Engineer: A phenylalanine on a helix, with acidic residues close by, marks this site on SH3 domain-binding glutamic acid-rich-like protein 3.

The target sequence is: MGVIVYVSSVSSSTELKKHQQKITMVLDGKKIPYEVKDIASSEEAKTEMKHLAGVDAHPPQIANDNVYCGDFFGFDEAVESEELTQFLKL

The starting nanobody, numbered sequentially along its chain, is: EVQLVESGGGLVQPGGSLTLSCAASGFTFSIYSMAWYRQAPGKKRELVAGILSDGITSYMDSVKGRFTISRDNAKNSVYLQMNSLRAEDTAVYYCAARNMDIDSERYWGQGTLVTVSS

Predicted structure:
């Protein structure tokens, strides 16, 4: 059981790279355990992400215990409104 | 000074459509991500749709397939096309802008009311 962050190590967008970094930085700072899965190096991770978030989904995506939590827009809103625990389904 | 001015709200019947617009000024629009939020009476504000500076979009589940966010950097504007409207879409809709490298908080518009009612 745990938080999973799906990322891509070969992002074509500077903004997406910053979103991925923001997620891990916040989780590290709040000492929330999580696993990173890189869809650029794992077809299984890519398939998992698209199953959870949709076939058109772009990284980063966040899940817990195979339950979809949301993308960066949802994460960022949860941080700002102090509802991150609820967003992460912890 | 940053300004975000929403327009296009109004009264519409279920199944109808509206286009919301947000005109922006006072910042470099092309490097900001833009979003639409909504708040119904007695409920917390929720993210409806977002669009990155490069055009990548995100939608809440309940509006996927019905709403489309778009941006026009030449006009410093972001749009929300709302189709197949339902009573639960009734809310004040707010335009928001953010660039995490420049600002610690979002800029917000004043809101435009959308009422979906028979």

What meets that ring?

Analyst: Target Phe73 lies against binder Leu47, Leu52 and Ser58. Nearby, CDR2 reaches target Glu15 and Leu16, CDR3 spans the target's Lys18 and Asp76 helices, and framework Tyr37 and Lys44 meet target Glu77 and Glu83. Every structure and outcome here comes from computation, with nothing measured.

Engineer: Call the best design so far the parent sequence. Its Ser53 hydrogen-bonds to target Glu15, including through the backbone. What does Ser53Asn do?

Analyst: That variant is expected to be a weaker binder. It has no reliable modelled placement, but asparagine may be too large for serine's close bonding geometry.

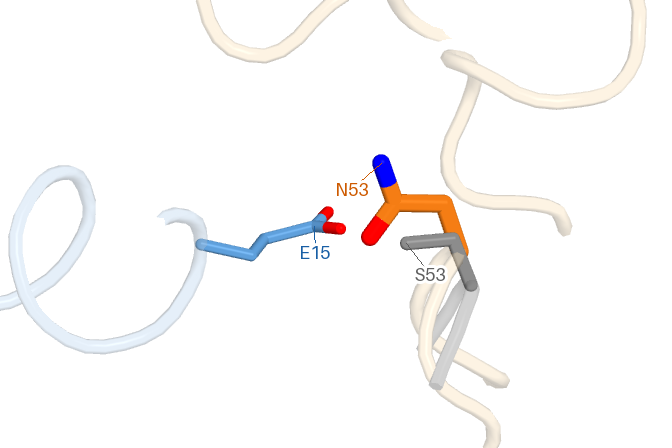
Ser53Asn beside target Glu15, with the old side chain gray, the new one orange and target residues blue. In every panel, a dashed line is a polar contact in that particular model; the description keeps to bonds found in a majority of the models.

Engineer: And Leu52Lys + Met100Leu + Arg106Lys? Leu52 touches target Glu15, Leu16, His19 and Phe73; Met100 touches target Lys18, His19, Lys22 and Phe72; Arg106 pairs with target Asp76 and Glu80.

Analyst: A much weaker binder is expected. Its position is uncertain, and no swap can be singled out, though burying lysine among hydrophobic residues could be costly.

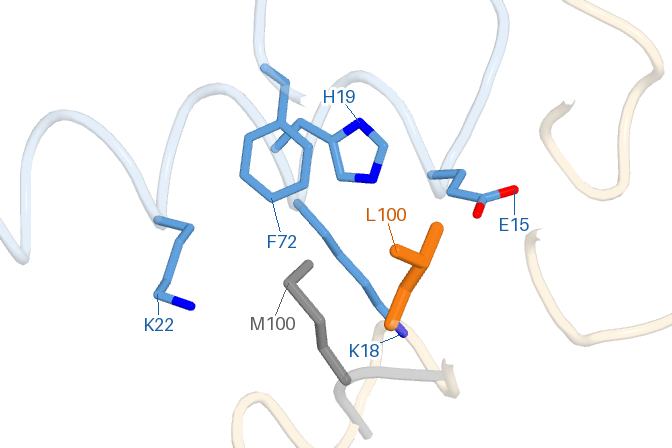
Met100Leu laid onto the parent's pose, with target Glu15, Lys18, His19, Lys22 and Phe72.

Engineer: Ile56 in CDR2 rests against target Leu16 and His58. What about Ile56Ser?

Analyst: It is expected to be a weaker binder. No dependable arrangement emerges; small, polar serine probably cannot cover the surface that isoleucine does.

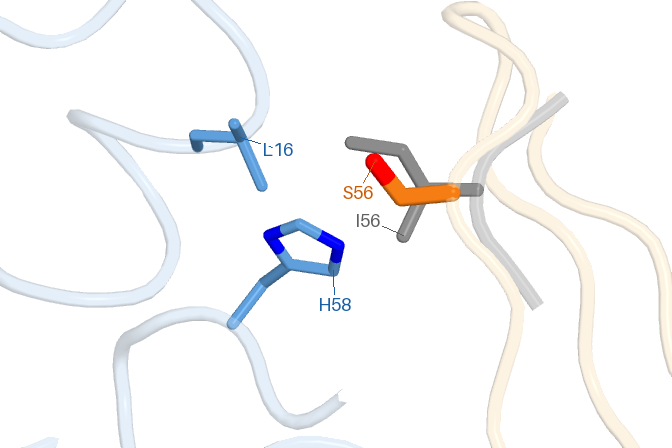
Ile56Ser with target Leu16 and His58.

Engineer: Met100Glu + Arg106Tyr changes CDR3's packing around target His19 and its salt bridges to target Asp76 and Glu80. How does it fare?

Analyst: Expect a much weaker binder. The model cannot place it confidently. Tyrosine cannot form those salt bridges, and glutamate adds charge at a packing position, so either could contribute.

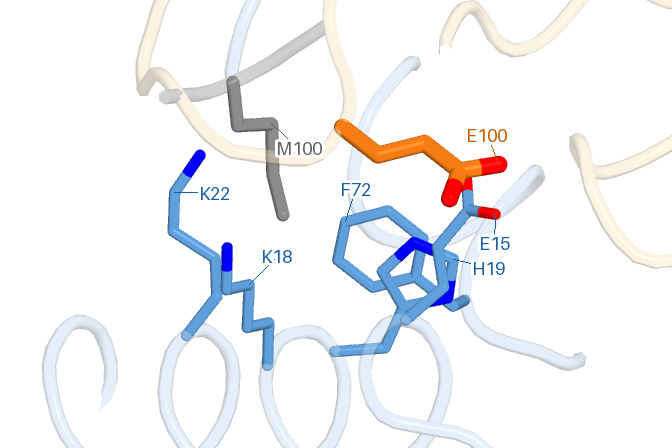
Met100Glu laid onto the parent's pose, with target Glu15, Lys18, His19, Lys22 and Phe72.

Engineer: Take Ile31Thr + Leu52His + Asn99Pro, a swap in each CDR. Only Leu52 has steady contacts, with target Glu15, Leu16, His19 and Phe73.

Analyst: This is expected to be a stronger binder, and it becomes the parent sequence. His52 packs against target Leu16 and Phe73, Thr31 grazes target Glu15, and Pro99 makes no lasting contact. Binder Ser33 gains hydrogen bonds to Glu15 and packing against Phe73, while Met100 leaves target Phe72 and Asp101 leaves target Lys18. The loops may settle differently, but the credit belongs to the combination.

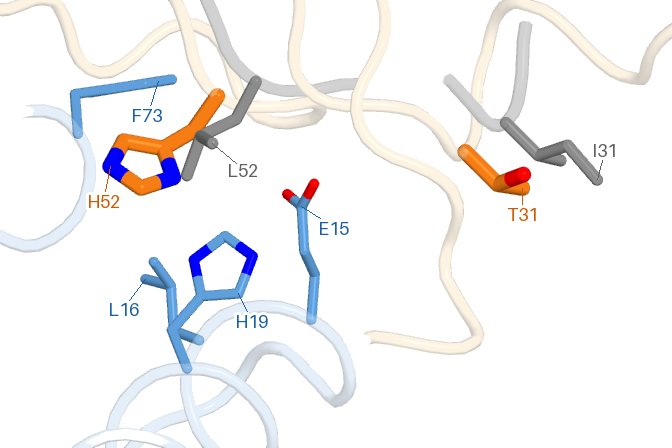
Leu52His and Ile31Thr with target Glu15, Leu16, His19 and Phe73.

Engineer: Tyr32 in CDR1 only brushes target Glu15. What happens with Tyr32Lys?

Analyst: A stronger binder is expected, so the swap is carried forward. Lys32 also just brushes Glu15, though its positive charge may suit that acid. Binder His52 gains packing and a hydrogen bond with target His19, Tyr37 bonds to target Glu77, and Met100 loses contact with target Glu15 and Lys18.

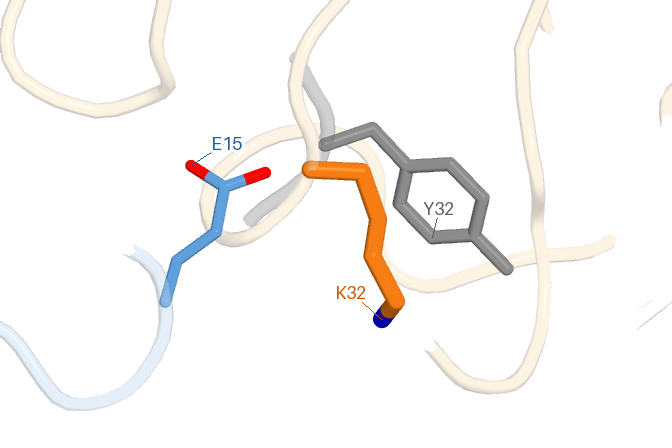
Tyr32Lys with target Glu15.

Engineer: What about Ser53Lys + Ile102Tyr? Ser53 bonds to target Glu15. Ile102 in CDR3 touches target His19, Lys22 and Phe72, with a backbone hydrogen bond to Lys22.

Analyst: The pair is expected to make a much weaker binder. Lys53 only skims target Ser13 and Glu15, while Tyr102 lies against target Lys18 and Lys22. Lost hydrogen bonding at both positions plausibly outweighs a salt bridge gained between binder Arg106 and target Asp76.

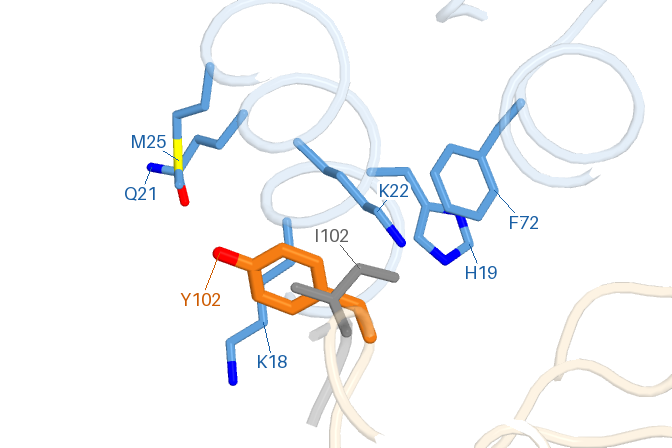
Ile102Tyr with target Lys18, His19, Lys22 and Phe72.

Engineer: Thr31 hardly reaches target Glu15. Suppose it reverts, with Thr31Ile?

Analyst: The expectation is a weaker binder. Isoleucine makes the same marginal contact, so the contacts do not explain the preference for threonine.

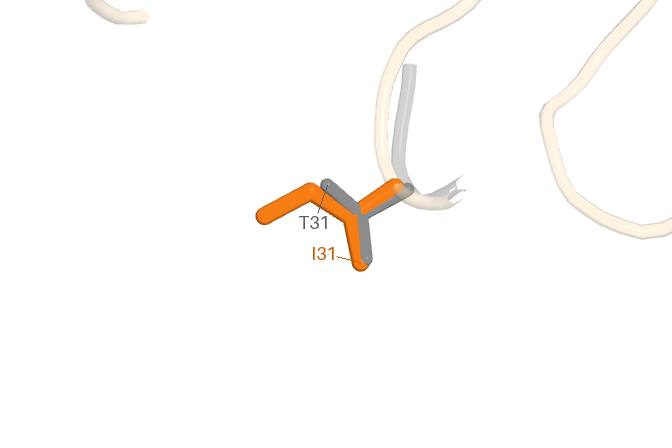
Thr31Ile, with no target residue close enough to draw.

Engineer: Consider Ile51Leu + Ser53Thr + Ile56Phe in CDR2. Ile51 grazes target Phe73, Ser53 bonds to target Glu15, and Ile56 meets target His58.

Analyst: That is expected to be a much weaker binder. Its placement is unresolved. Extra bulk at 53 or 56 might crowd the loop, but the swaps cannot be separated.

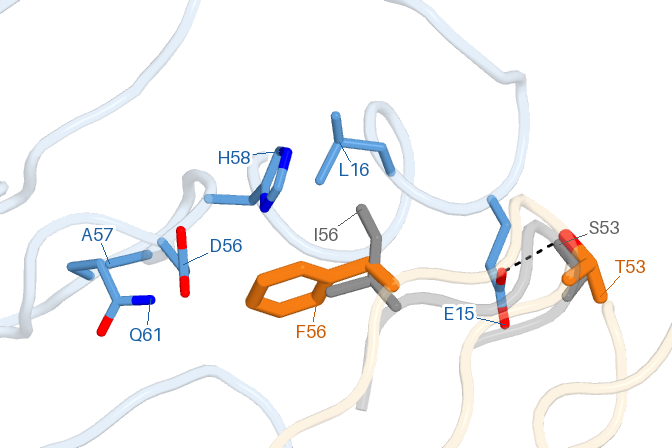
Ile56Phe and Ser53Thr with target Glu15, Leu16 and His58.

Engineer: Binder Ser33 bonds to target Glu15 and touches target Phe73, which Ile51 skims. How about Ser33Met + Ile51Val?

Analyst: A weaker binder is expected. Met33 keeps the backbone bond and packs against target Phe72 and Phe73, but loses the side-chain bond to Glu15. Val51 remains peripheral, and binder His52 leaves target Leu16. The added packing apparently does not repay those losses.

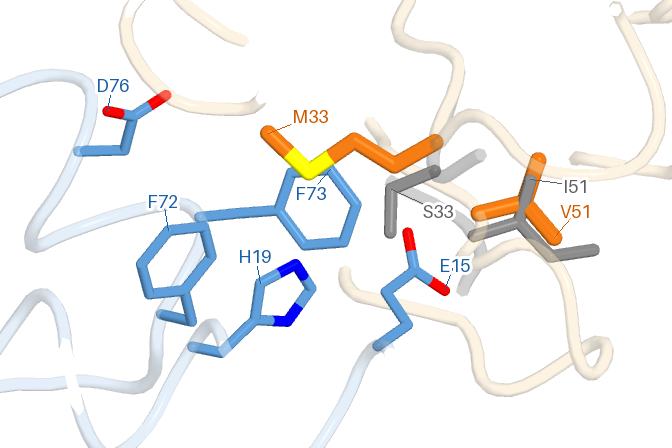
Ser33Met and Ile51Val with target Glu15, Phe72 and Phe73.

Engineer: And Ser33His + Ile56Leu, changing that same serine and the isoleucine against target His58?

Analyst: This too is expected to be a weaker binder. His33 retains serine's contacts and adds target His19, and Leu56 still meets His58. However, binder Arg106 trades target Glu80 for Asp76, and Arg98 loses its packing against Glu80. The larger ring may shift the interface, though neither swap is isolated.

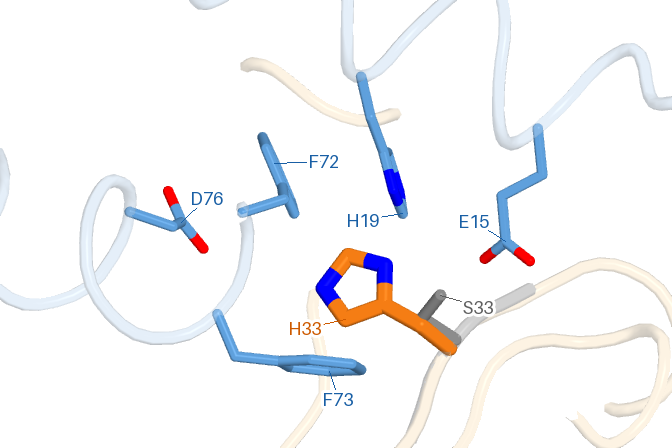
Ser33His with target Glu15, His19 and Phe73.

Engineer: What does Ser53Lys do alone, at the serine bonded to target Glu15?

Analyst: By itself it is expected to give a much weaker binder. Lys53 lies against Glu15 and keeps the backbone bond, but loses the side-chain bond and forms no salt bridge. Binder His52 also loses its bond to target His19. Fit seems to matter more here than opposite charge.

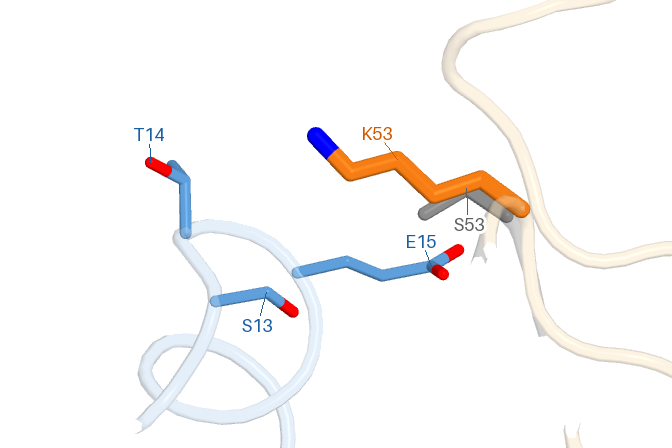
Ser53Lys with target Ser13, Thr14 and Glu15.

Engineer: Arg98 in CDR3 forms salt bridges with target Asp76 and Glu80, but sits near the target's positive Lys22. What about Arg98Ser?

Analyst: Expect a much weaker binder. Ser98 has no stable contact, and binder Ile102 loses its backbone bond to Lys22 and its packing against target His19 and Phe72. Arginine's bridges probably anchor the loop, outweighing any repulsion.

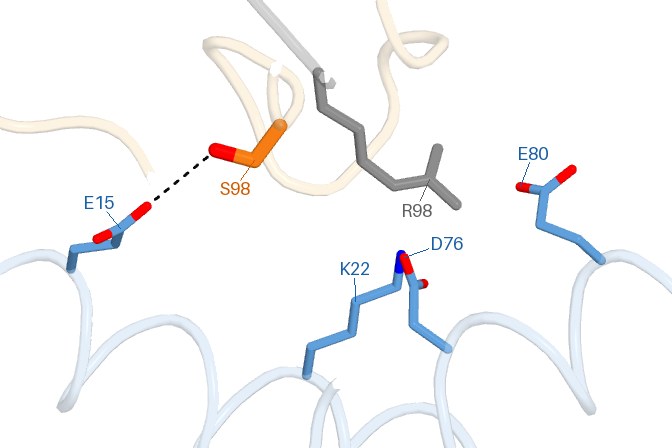
Arg98Ser with target Glu15, Lys22, Asp76 and Glu80.

Engineer: Take Lys32Tyr + His52Tyr. Lys32 brushes target Glu15; His52 touches target Leu16, His19 and Phe73, hydrogen-bonding to His19.

Analyst: The variant is expected to be a much weaker binder. Tyr52 loses Leu16 and the His19 bond, binder Tyr37 loses its bond to target Glu77, and Arg98 releases target Glu80. Undoing the favorable Lys32 swap probably contributes, and tyrosine may be oversized at 52.

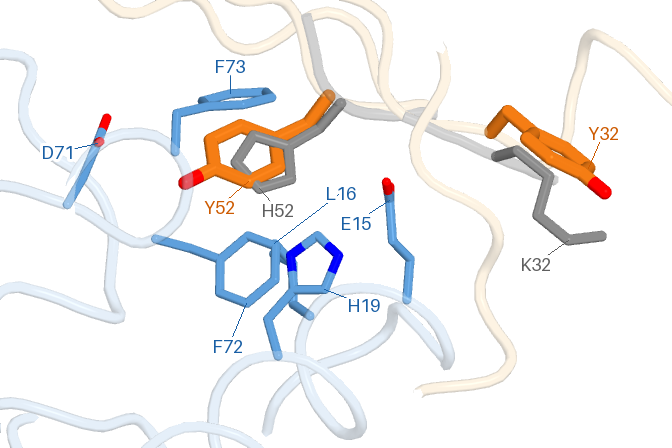
His52Tyr and Lys32Tyr with target Glu15, Leu16, His19 and Phe73.

Engineer: Lys32Arg + His52Val + Ile102Asn changes those positions again, plus the isoleucine against target His19, Lys22 and Phe72. What follows?

Analyst: A weaker binder is expected. Arg32 grazes target Glu15, and Val52 packs against target Glu15, Leu16, His19 and Phe73 without a hydrogen bond. Asn102 has no steady partner, and binder Arg98 loses target Glu80. A looser CDR3 is one possible cause.

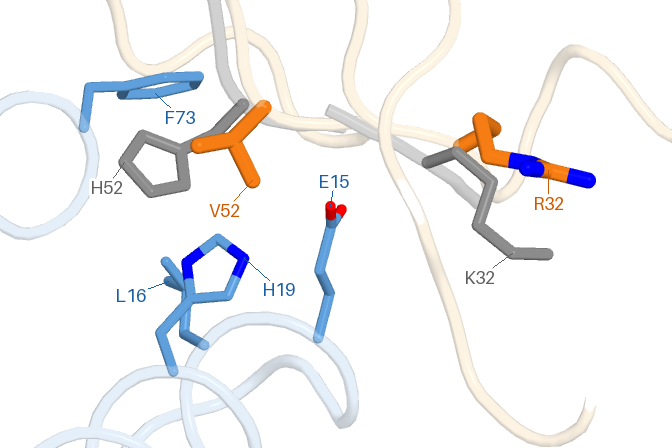
His52Val and Lys32Arg with target Glu15, Leu16, His19 and Phe73.

Engineer: In CDR2, Gly50 just reaches target Phe73, while Ser53 bonds to target Glu15. How does Gly50Gln + Ser53Tyr fare?

Analyst: It is expected to be a much weaker binder. No trustworthy pose emerges. Both swaps enlarge small residues, so crowding is a reasonable guess.

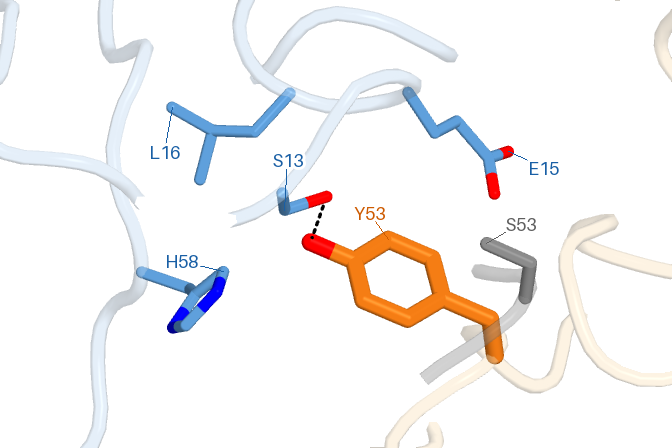
Ser53Tyr with target Ser13, Glu15, Leu16 and His58.

Engineer: And Gly50Asn alone, at that light contact with target Phe73?

Analyst: Again, a much weaker binder is expected. Asn50 packs against the ring, but binder His52 loses target His19, and Tyr37 loses packing against target Glu77. Glycine probably leaves the room Phe73 needs for the surrounding contacts to close.

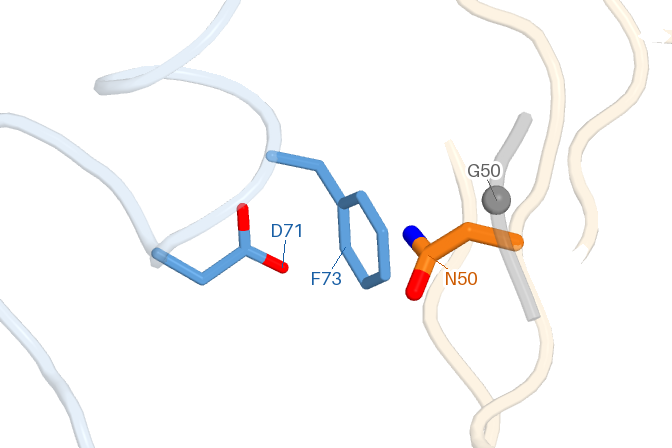
Gly50Asn with target Asp71 and Phe73.

Engineer: What about Asp54Met + Ile102Glu? Asp54 in CDR2 skims target Leu16, and Ile102 lies against target His19, Lys22 and Phe72.

Analyst: This is expected to be a stronger binder, and both swaps are kept. Met54 packs against target Ser13 and Leu16, and binder Ile56 regains Leu16. Glu102 touches target Lys18 and His19 and keeps the backbone bond to Lys22, though it approaches the target's like-charged Glu15. Better coverage of Leu16 or an acid near the lysines could explain the gain; neither is isolated.

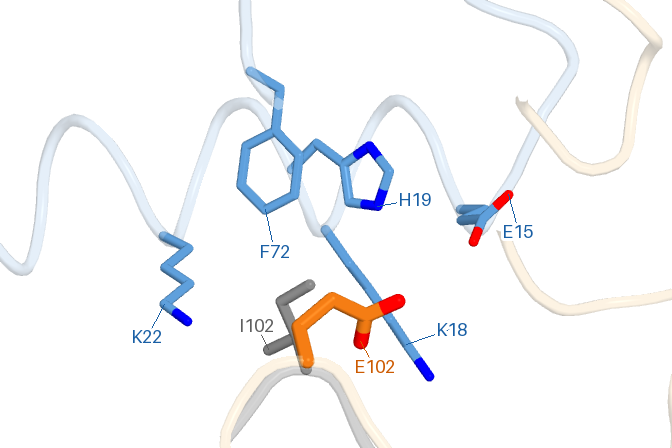
Ile102Glu with target Glu15, Lys18, His19, Lys22 and Phe72.

Engineer: Which design is best overall?

Analyst: The one carrying Ile31Thr + Tyr32Lys + Leu52His + Asp54Met + Asn99Pro + Ile102Glu. Its modelled interface is confident, and it is expected to be a much stronger binder than the start.

Its sequence is: EVQLVESGGGLVQPGGSLTLSCAASGFTFSTKSMAWYRQAPGKKRELVAGIHSMGITSYMDSVKGRFTISRDNAKNSVYLQMNSLRAEDTAVYYCAARPMDEDSERYWGQGTLVTVSS

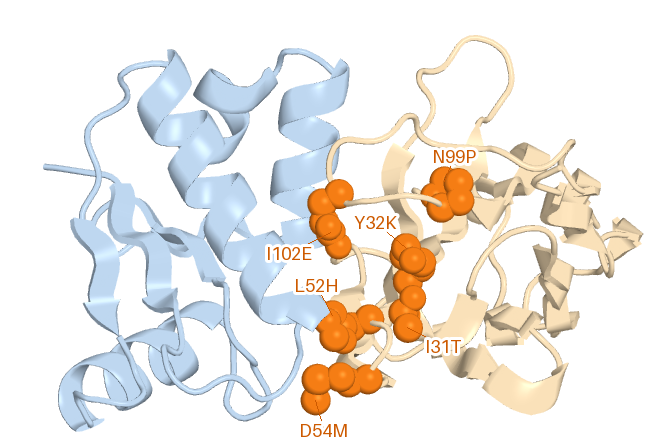
The final complex, with the target pale blue, the binder pale orange and side chains that differ from the start as orange spheres.

Engineer: So what does this target want from a binder?

Analyst: The predictions favor small hydrogen-bonding side chains, binder Ser33 and Ser53, at target Glu15. Around target Phe73, they favor room at Gly50, with Leu47 and Ser58 supplying packing. Target Asp76, Glu77 and Glu80 suit long, positive side chains at binder 98 and 106, with the clearest evidence for Arg98. Framework Tyr37 and Lys44 add polar contacts, though no variant tests them.

Binder Thr31 and Lys32 are each favored despite little direct contact. His52 against target His19, hydrophobic Met54 beside Ile56 over target Leu16, and Glu102 near the target's lysines are supported only in combinations. The predictions argue against enlarging binder 50 or 53 and against shortening Ile56 or Arg98 to serine. They also caution against adding a local contact at the expense of the hydrogen bonds and salt bridges around it.